# Antibody Fv variants against the phage phi105 immunity repressor

Target, the immunity repressor protein of Bacillus phage phi105: MTVGQRIKAIRKERKLTQVQLAEKANLSRSYLADIERDRYNPSLSTLEAVAGALGIQVSAIVGEETLIKEEQAEYNSKEEKDIAKRMEEIRKDLEKSDGLSFSGEPMSQEAVESLMEAMEHIVRQTQRINKKYTPKKYRNDDQE

Starting Fv (heavy chain H: and light chain L:, each numbered sequentially): VH: QITLKESGPTLVKPTQTLTLTCTVSGFSLTDDIIHWIRQPPGKALEWLGVIWDIGPTAYNAAFMSRLTITKDNSKNQVVLTMNNMDPVDTATYYCAREPSSYPSFDYWGQGTLVTVSS VL: DIQMTQSPSSLSASVGDRVTITCKASQDINKYLAWYQQKPGKAPKLLIYDASNRATGVPDRFSGSGYGTDFTFTISSLQPEDIATYFCQQLNSDPLTFGQGTKLEIK

Backbone model:
């Protein structure tokens, strides 16, 4: 069963309407409806709010192994967005500052893209090294 | 009467940030969902992202690193920010409403053409 | 991502003709398909939601059907004002995606 299907099943077991559950979870009915039909993957914090409103542990909607993967995926998604932002800033600086020359020759577009790929790899490695010191609070943050 | 209207610059230089404002009337942003969509000249519509009535957002992964959608419910405004514009981003940009009752875009703004060139 | 494939890409028909446009989803999208009409220089206008329901104020000659992956849009008797491009859209899962459009012309 999907996350949305489990939420719907438990909500019906509790004899709650979508409006009632949404109000208890501090959500709108339409937002809850989109969660229940699996339109997108809600954040862990949203799932915790729904679980709290149902009076259950979030593991009952996502499972223990899924919960560990979901927390890691939220952290990894934020990490990926951070990497993407950094790489866009580097690309923007390269384009703004007259570009780079290599050995006195202008760089082709392919050479620029090759450089961007190498820089991204280095940034990812640096972040993986730092990852072991990440505080738990960043594992719950899904703000983009 | 329900209306949406896009406003902002019509010409943007490459690498600049685009900011577009969708101003709505005839409904409350606390009740309904707003999407941003674009249409490159002669091409299919592309979904950019959504802001739900209660504030969460979601973005098309192809644009996610460059997009931010925010809103001010009291001003009836939804704002799209798109960083690092490129000539391929030249398109007509629309905001559209998704009603709470069924998935669809039942009202669209008239659109604003944004040209990205030197 | 769910790909929406429309057929045909363009169509020429006479007033009074029955016009049929198809839309195929690359994955099951349940009933969550909308059809839009877009006239030159204008925003799209919603015609059909949930595959088969006409939006408010849409004439009876417009209809839709389908479920899952195969969807059909029909104009039962083409009128001169129906010259437009028609799009399908899936709203089953993000990213929301559109068909490439069908340009409809009158002979």
């Amino acid at each position: 069963m999907t996350v949305g299907q489990r939420i719907k099943a438990i909500r019906k077991e509790r004899k709650l309407t979508q409006v009632q559950l949404a109000e208890k979870a501090n959500l709108s009915r339409s937002y809850l409806a989109d969660i229940e039909r699996d339109r997108y993957n809600p954040s862990l914090s949203t799932l915790e709010a729904v679980a709290g409103a149902l009076g259950i542990q979030v593991s009952a909607i996502v499972g223990e192994e899924t919960l560990i993967k979901e927390e890691q995926a939220e952290y990894n998604s934020k990490e990926e967005k951070d990497i993407a932002k950094r790489m866009e800033e580097i690309r923007k600086d390269l384009e703004k500052s007259d570009g780079l020359s290599f050995s006195g020759e202008p760089m082709s577009q392919e050479a620029v893209e090759s450089l961007m790929e190498a820089m991204e790899h280095i940034v990812r490695q640096t972040q993986r090294i730092n990852k072991k010191y990440t505080p738990k609070k960043y594992r719950n943050d899904d703000q983009e | 009467q329900i209306t949406l209207k896009e406003s902002g610059p019509t010409l943007v230089k490459p690498t600049q940030t685009l900011t577009l404002t969708c101003t709505v009337s005839g409904f409350s942003l606390t009740d309904d969902i707003i999407h941003w969509i674009r249409q490159p000249p002669g091409k299919a519509l592309e979904w950019l992202g959504v802001i739900w009535d209660i504030g969460p957002t979601a973005y098309n992964a192809a644009f996610m690193s460059r997009l931010t959608i925010t809103k001010d419910n009291s001003k009836n405004q939804v704002v799209l920010t798109m960083n690092n514009m490129d000539p391929v981003d030249t398109a007509t940009y629309y905001c559209a409403r998704e009603p709470s009752s069924y998935p669809s875009f039942d009202y669209w703004g008239q659109g604003t053409l944004v040209t990205v060139s030197s | 991502d769910i790909q929406m494939t429309q057929s045909p890409s363009s169509l020429s028909a006479s007033v009074g003709d029955r016009v049929t446009i198809t839309c195929k989803a690359s994955q099951d999208i349940n009933k969550y398909l909308a059809w839009y009409q877009q006239k030159p220089g204008k925003a799209p206008k919603l015609l059909i939601y949930d595959a088969s329901n006409r939006a408010t104020g849409v004439p009876d000659r417009f209809s839709g059907s389908g479920y899952g992956t195969d969807f059909t849009f029909t104009i039962s008797s083409l009128q001169p004002e129906d010259i437009a491009t028609y799009f399908c859209q899936q709203l089953n899962s993000d990213p929301l995606t559109f068909g490439q459009g069908t340009k409809l012309e009158i002979k």

Every structure and binding effect below was computed, not measured.

## Variant 1

H:Pro56Tyr was combined with L:Ser93Trp. The proline, in CDR-H2, had rested against target Tyr31, while the serine, in CDR-L3, had grazed target Arg39. Binding was expected to stay about the same, and the starting Fv remained the working design.

The antibody docked differently, with H:Tyr56 against target Thr17 and L:Trp93 against target Ser28. The larger rings may have favored another arrangement without improving on the original.

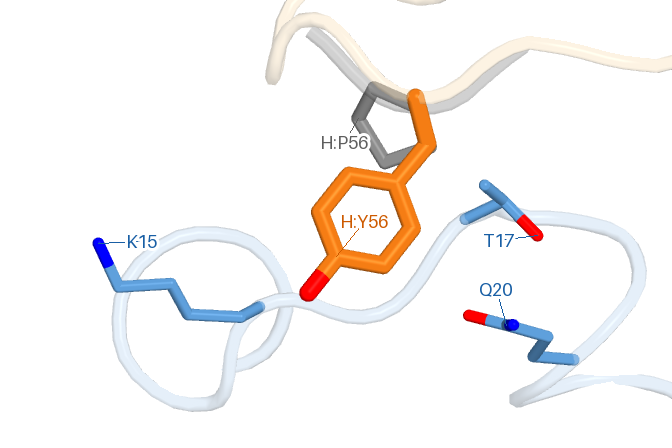
H:Pro56Tyr, with the old binder overlaid on the new pose, the old side chain gray, the new one orange, and target Lys15, Thr17 and Gln20 blue. Throughout, dashed lines are the polar contacts of just the one model drawn; only those that persist from model to model count as bonds in the text.

## Variant 2

H:Tyr59Arg changed a CDR-H2 residue that had no consistent contact with the target. The mutation was expected to hurt badly and was dropped.

No reliable pose emerged, and direct contacts did not explain the loss. The tyrosine may have supported its own loop.

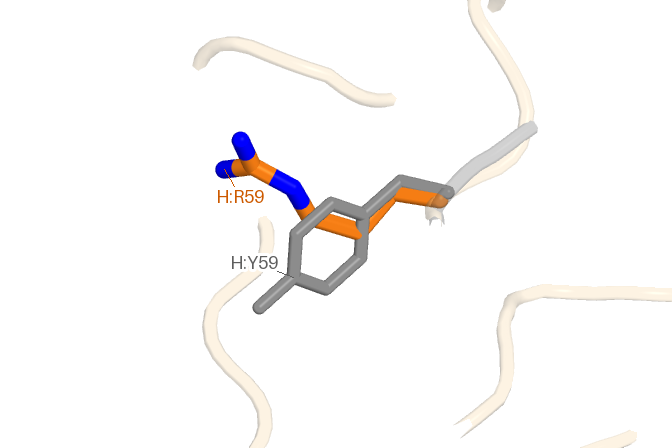
H:Tyr59Arg, overlaid on the new pose, with no target residue near enough to draw.

## Variant 3

H:Trp52Leu and H:Ile54Thr both altered CDR-H2. The tryptophan had packed against target Tyr31 and Tyr40 and hydrogen-bonded to Asp34; the isoleucine had covered target Leu27, Ser28 and Tyr31. This variant was expected to be a much weaker binder and was discarded.

The Fv could not be placed with confidence. Leucine lacks the broad ring and NH donor of tryptophan, a plausible cause, although the two mutations were not separated.

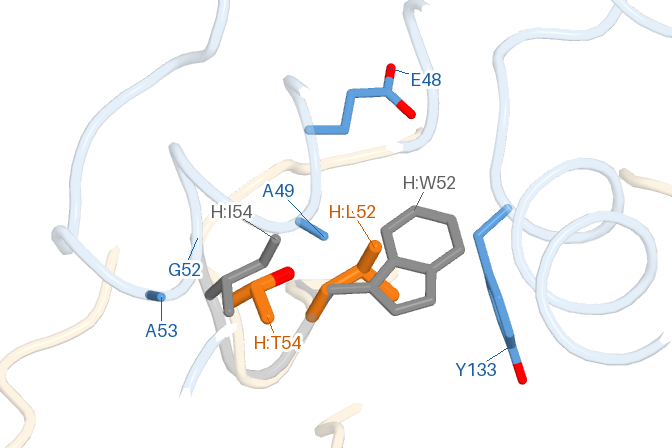
H:Trp52Leu and H:Ile54Thr, overlaid on the new pose near target Glu48, Ala49, Ala53 and Tyr133.

## Variant 4

H:Ile33Met was paired with L:Asp94Leu. The CDR-H1 isoleucine had brushed target Ser30 and Asp34. The CDR-L3 aspartate had held target Arg39 through a salt bridge and a hydrogen bond between backbones. A much stronger binder was expected, and this became the working design.

In a shifted pose, L:Leu94 kept the backbone bond and packed against target Tyr40, while H:Met33 only skimmed target Asp34 and Arg39. The backbone hydrogen bond of L:Leu91 moved from target Arg37 to Arg39, and L:Leu96 lost its packing on the latter. Covering an aromatic ring may have been worth more than the salt bridge, but neither mutation was tested alone.

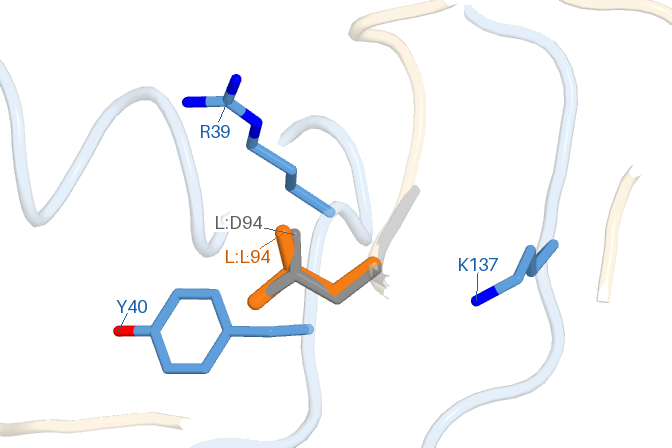
L:Asp94Leu, overlaid on the new pose beside target Arg39, Tyr40 and Lys137.

## Variant 5

H:Ile54Gly removed the side chain lying against target Leu27, Ser28 and Tyr31. It was expected neither to help nor to hurt appreciably, so isoleucine stayed.

Glycine made only glancing contact with target Ser28, and H:Asp53 lost a hydrogen bond to target Ser30. Either the isoleucine's packing contributed little, or glycine's backbone freedom compensated.

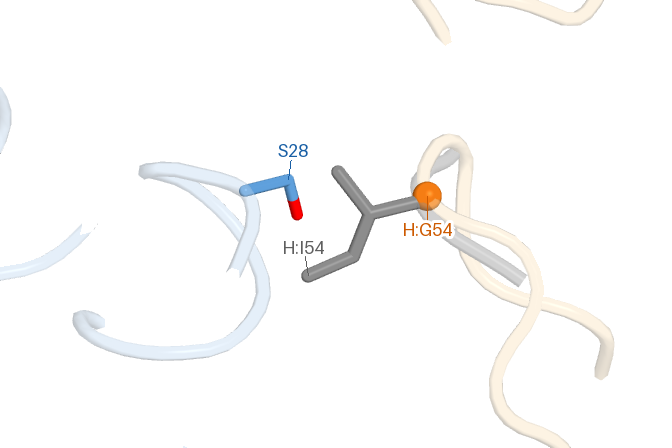
H:Ile54Gly, overlaid on the new pose next to target Ser28.

## Variant 6

H:Trp52Asn came with L:Ser93Tyr. The tryptophan had engaged target Tyr31, Asp34 and Tyr40, and the serine by now sat against target Arg39. Together they were expected to hurt severely, and neither was kept.

The modelled pose was uncertain. Asparagine can donate a hydrogen bond but probably could not span two tyrosines; the added bulk of L:Tyr93 may also have mattered.

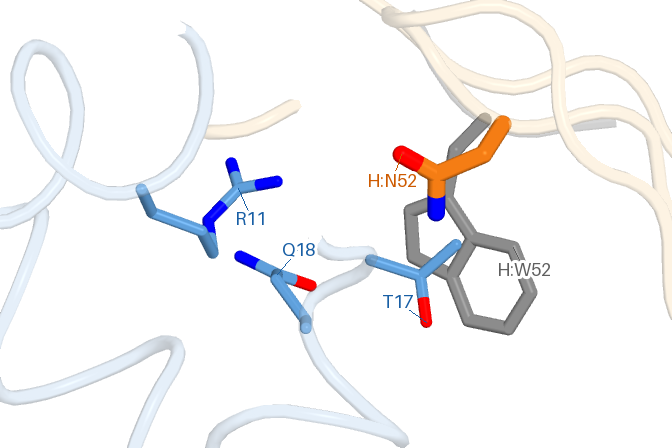
H:Trp52Asn, overlaid on the new pose near target Arg11, Thr17 and Gln18.

## Variant 7

The mutations were H:Asp53Tyr and L:Tyr32Glu. The CDR-H2 aspartate had hydrogen-bonded to target Ser28 and Ser30, and the CDR-L1 tyrosine had leaned on target Arg37. The result was expected to be a far weaker binder, leaving the working design unchanged.

No dependable docking was found. Losing either the compact hydrogen-bond acceptor or the ring against the arginine could have been responsible.

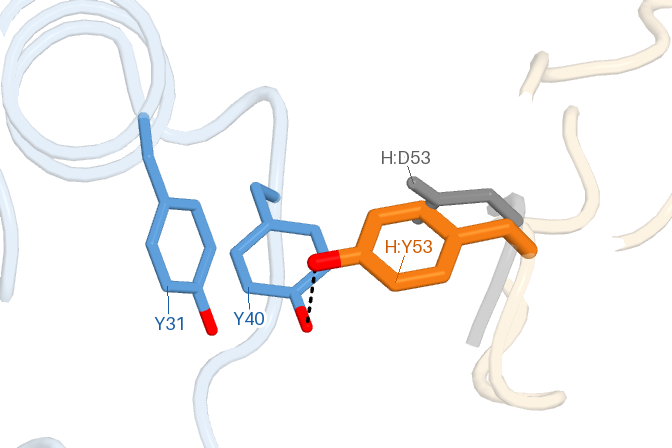
H:Asp53Tyr, overlaid on the new pose with target Tyr31 and Tyr40.

## Variant 8

H:Pro103Ser was made alongside L:Lys31Asn. The CDR-H3 proline had lightly touched target Arg37 and Arg39, whereas the CDR-L1 lysine had no lasting target contact. The pair was expected to help, and both entered the working design.

H:Ser103 hydrogen-bonded to target Arg37, which also gained bonds from L:Tyr32 and the L:Leu91 backbone. This polar network around the arginine was the likeliest reason. L:Asn31 made no regular contact, though an indirect benefit from removing a positive charge remained possible.

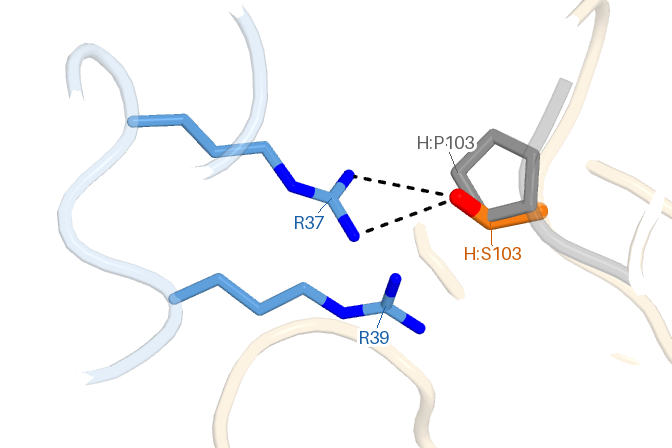
H:Pro103Ser with target Arg37 and Arg39.

## Variant 9

H:Ile54Gly was tried in the updated working design, where the isoleucine still met target Leu27, Ser28 and Tyr31. Expected binding was essentially unchanged, and the mutation was not adopted.

Glycine again just reached target Ser28. H:Trp52 gained packing against target Asp34, while L:Ser93 lost its packing against target Arg39. The isoleucine side chain thus appeared dispensable in both backgrounds.

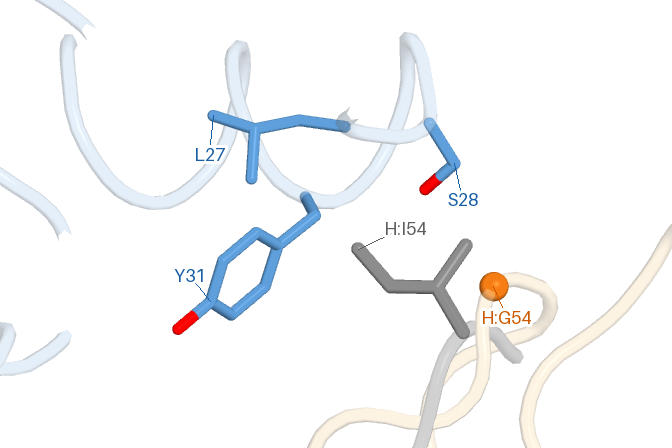
H:Ile54Gly with target Leu27, Ser28 and Tyr31.

## Variant 10

H:Ile54Glu put an acid where isoleucine had contacted target Leu27, Ser28 and Tyr31. This was expected to give a much weaker binder and was rejected.

The pose shifted, and glutamate packed only against target Ser28. L:Tyr32 lost its hydrogen bond to target Arg37, although H:Trp52 and H:Ala58 gained packing. Since glycine had been tolerated, the penalty probably came from bringing a charge up to a partly nonpolar patch, rather than from losing isoleucine.

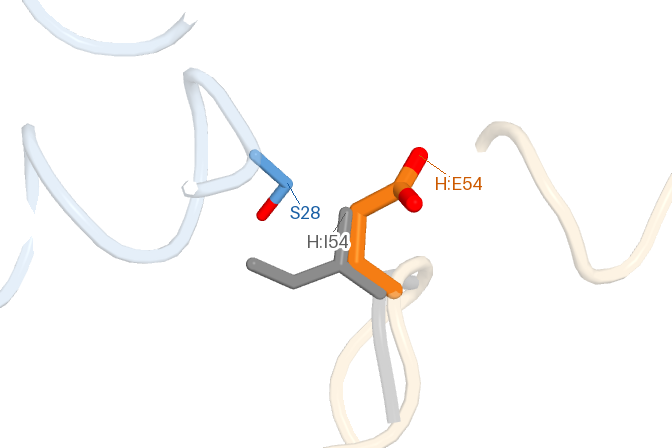
H:Ile54Glu, overlaid on the new pose beside target Ser28.

## Variant 11

H:Met33Leu accompanied H:Ile54Gln. The methionine had skimmed target Asp34 and Arg39, and the isoleucine had lain across target Leu27, Ser28 and Tyr31. Expected to hurt greatly, the combination was set aside.

H:Leu33 made only faint contacts, and H:Gln54 packed against target Ser28 alone. Target Arg37 lost its hydrogen bond with L:Tyr32 and gained one with the L:Asn92 backbone. The resemblance to glutamate suggested that even a neutral polar side chain fitted poorly here, though H:Leu33 could have shared the blame.

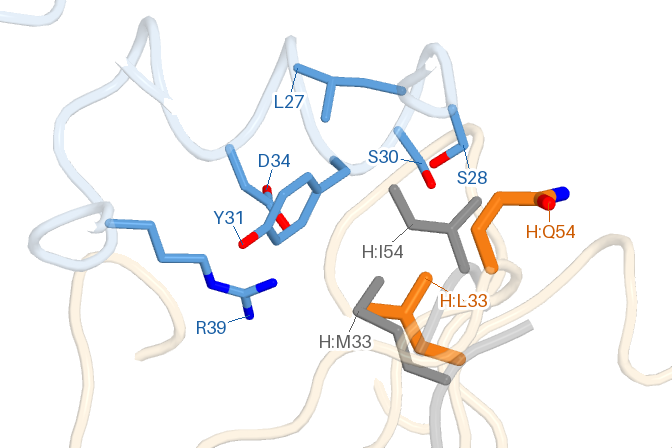
H:Met33Leu and H:Ile54Gln with target Leu27, Ser28, Ser30, Tyr31, Asp34 and Arg39.

## Variant 12

H:Ile54Asp placed a shorter acid at the position facing target Leu27, Ser28 and Tyr31. The variant was expected to be a weaker binder, so isoleucine was retained.

Aspartate packed against target Ser28 and hydrogen-bonded to both its side chain and backbone. However, the bonds from H:Asp53 to target Ser30 and from L:Tyr32 to target Arg37 disappeared. The new bonds apparently did not repay those losses and the cost of stripping water from a carboxylate.

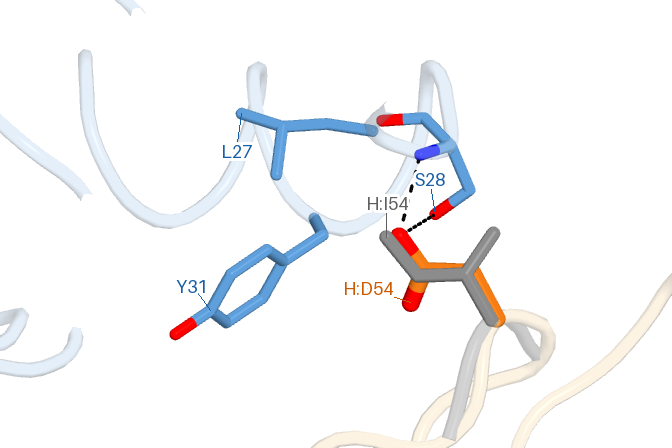
H:Ile54Asp, overlaid on the new pose with target Leu27, Ser28 and Tyr31.

## Variant 13

H:Trp52Leu was joined by L:Leu96Trp. The heavy-chain tryptophan had bridged target Tyr31 and Tyr40 while bonding to Asp34; the CDR-L3 leucine had scarcely reached target Arg39. A far weaker binder was expected, and both mutations were abandoned.

No trustworthy pose was obtained. Every variant lacking H:Trp52 had ended this way, which pointed to that residue as an anchor, although it was never changed alone.

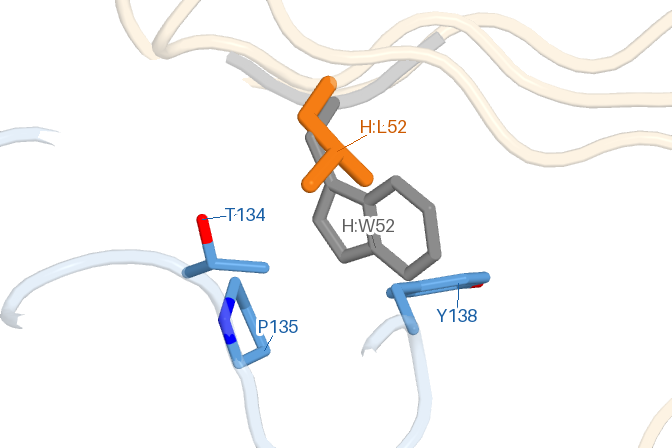
H:Trp52Leu, overlaid on the new pose near target Thr134, Pro135 and Tyr138.

## Variant 14

H:Met33Lys was tested with L:Leu91Trp. The methionine had grazed target Asp34 and Arg39, and the backbone of the CDR-L3 leucine had hydrogen-bonded to target Arg37 and Arg39. These mutations were expected to hurt and were not carried forward.

H:Lys33 formed a salt bridge with target Asp34 and a hydrogen bond to Ser30, but lay close to the positive Arg39. H:Glu98 likewise ended up near a like charge, target Asp34. L:Trp91 packed against target Arg39 but kept only the backbone bond to Arg37, and H:Asp53 and L:Tyr32 also lost hydrogen bonds. Repulsion and lost bonds plausibly outweighed the new salt bridge.

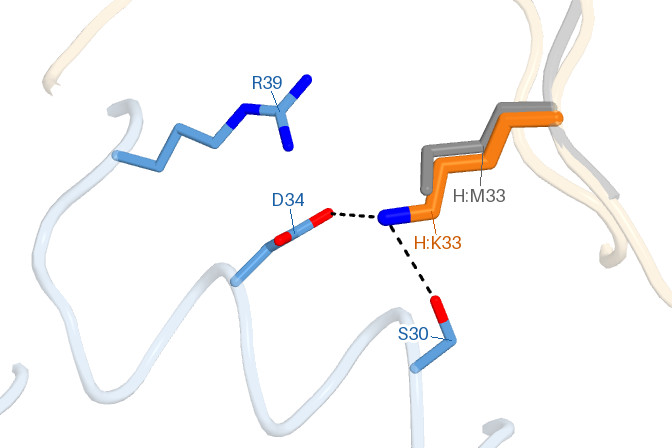
H:Met33Lys with target Ser30, Asp34 and Arg39.

## Variant 15

L:Leu96Asn replaced a CDR-L3 leucine in marginal contact with target Arg39. It was expected to help slightly and joined the working design.

Asparagine hydrogen-bonded to target Arg39, its amide probably suiting the charged group better than a hydrocarbon did. The gain may have been small because that arginine lost its L:Leu91 backbone bond and L:Ser93 packing, while target Arg37 lost its bond with L:Tyr32.

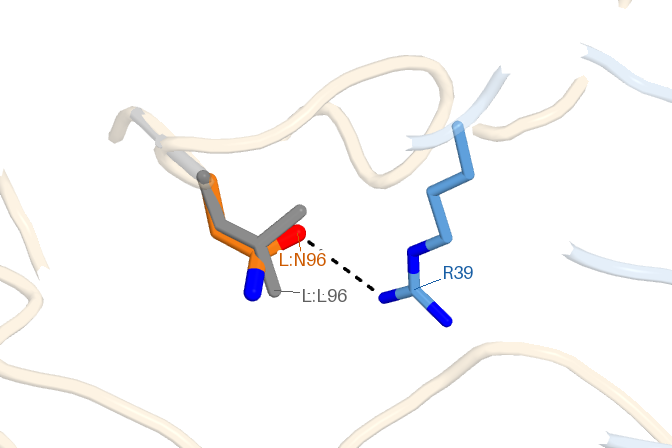
L:Leu96Asn with target Arg39.

## Final design

Variant 15 was the best overall and was expected to be a much stronger binder than the starting Fv, with a confidently modelled interface. It carried H:Ile33Met, H:Pro103Ser, L:Lys31Asn, L:Asp94Leu and L:Leu96Asn.

Final sequence: VH: QITLKESGPTLVKPTQTLTLTCTVSGFSLTDDMIHWIRQPPGKALEWLGVIWDIGPTAYNAAFMSRLTITKDNSKNQVVLTMNNMDPVDTATYYCAREPSSYSSFDYWGQGTLVTVSS VL: DIQMTQSPSSLSASVGDRVTITCKASQDINNYLAWYQQKPGKAPKLLIYDASNRATGVPDRFSGSGYGTDFTFTISSLQPEDIATYFCQQLNSLPNTFGQGTKLEIK

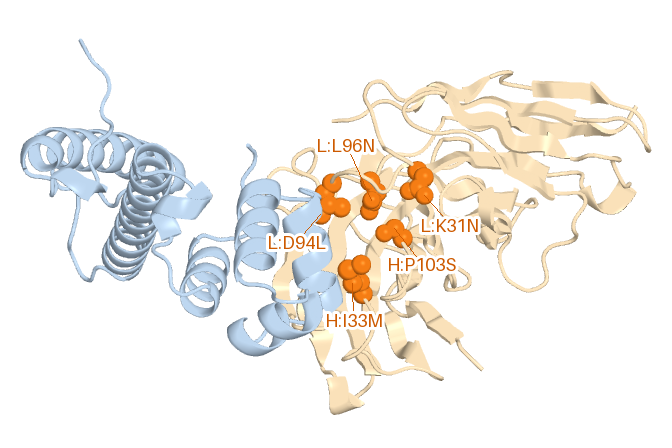
The final complex, with the target pale blue, the binder pale orange and the side chains that differ from the start as orange spheres.

## What the predictions favored

On the heavy chain, the predictions favored keeping H:Trp52, whose ring met target Tyr31 and Tyr40 and bonded to Asp34. Beside it, H:Asp53 supplied a small acceptor for target Ser28 and Ser30. On the light chain, the largest gain came with nonpolar L:Leu94 against target Tyr40, introduced together with H:Met33.

Target Arg37 and Arg39 were best served by a mix of polar partners and packing. Target Arg37 took hydrogen bonds from H:Ser103 and the CDR-L3 backbone, with L:Tyr32 lying against it. Target Arg39 paired with H:Glu98, L:Asn96 and the L:Leu94 backbone.

At H:54, the predictions accepted isoleucine or glycine but disfavored acids, and possibly other polar side chains. They also disfavored arginine in place of H:Tyr59, despite that tyrosine's lack of steady target contact. On the weaker evidence of paired mutations, they argued against replacing H:Trp52, giving up H:Asp53 and L:Tyr32 together, or placing lysine at H:33, where reaching target Asp34 also meant approaching target Arg39.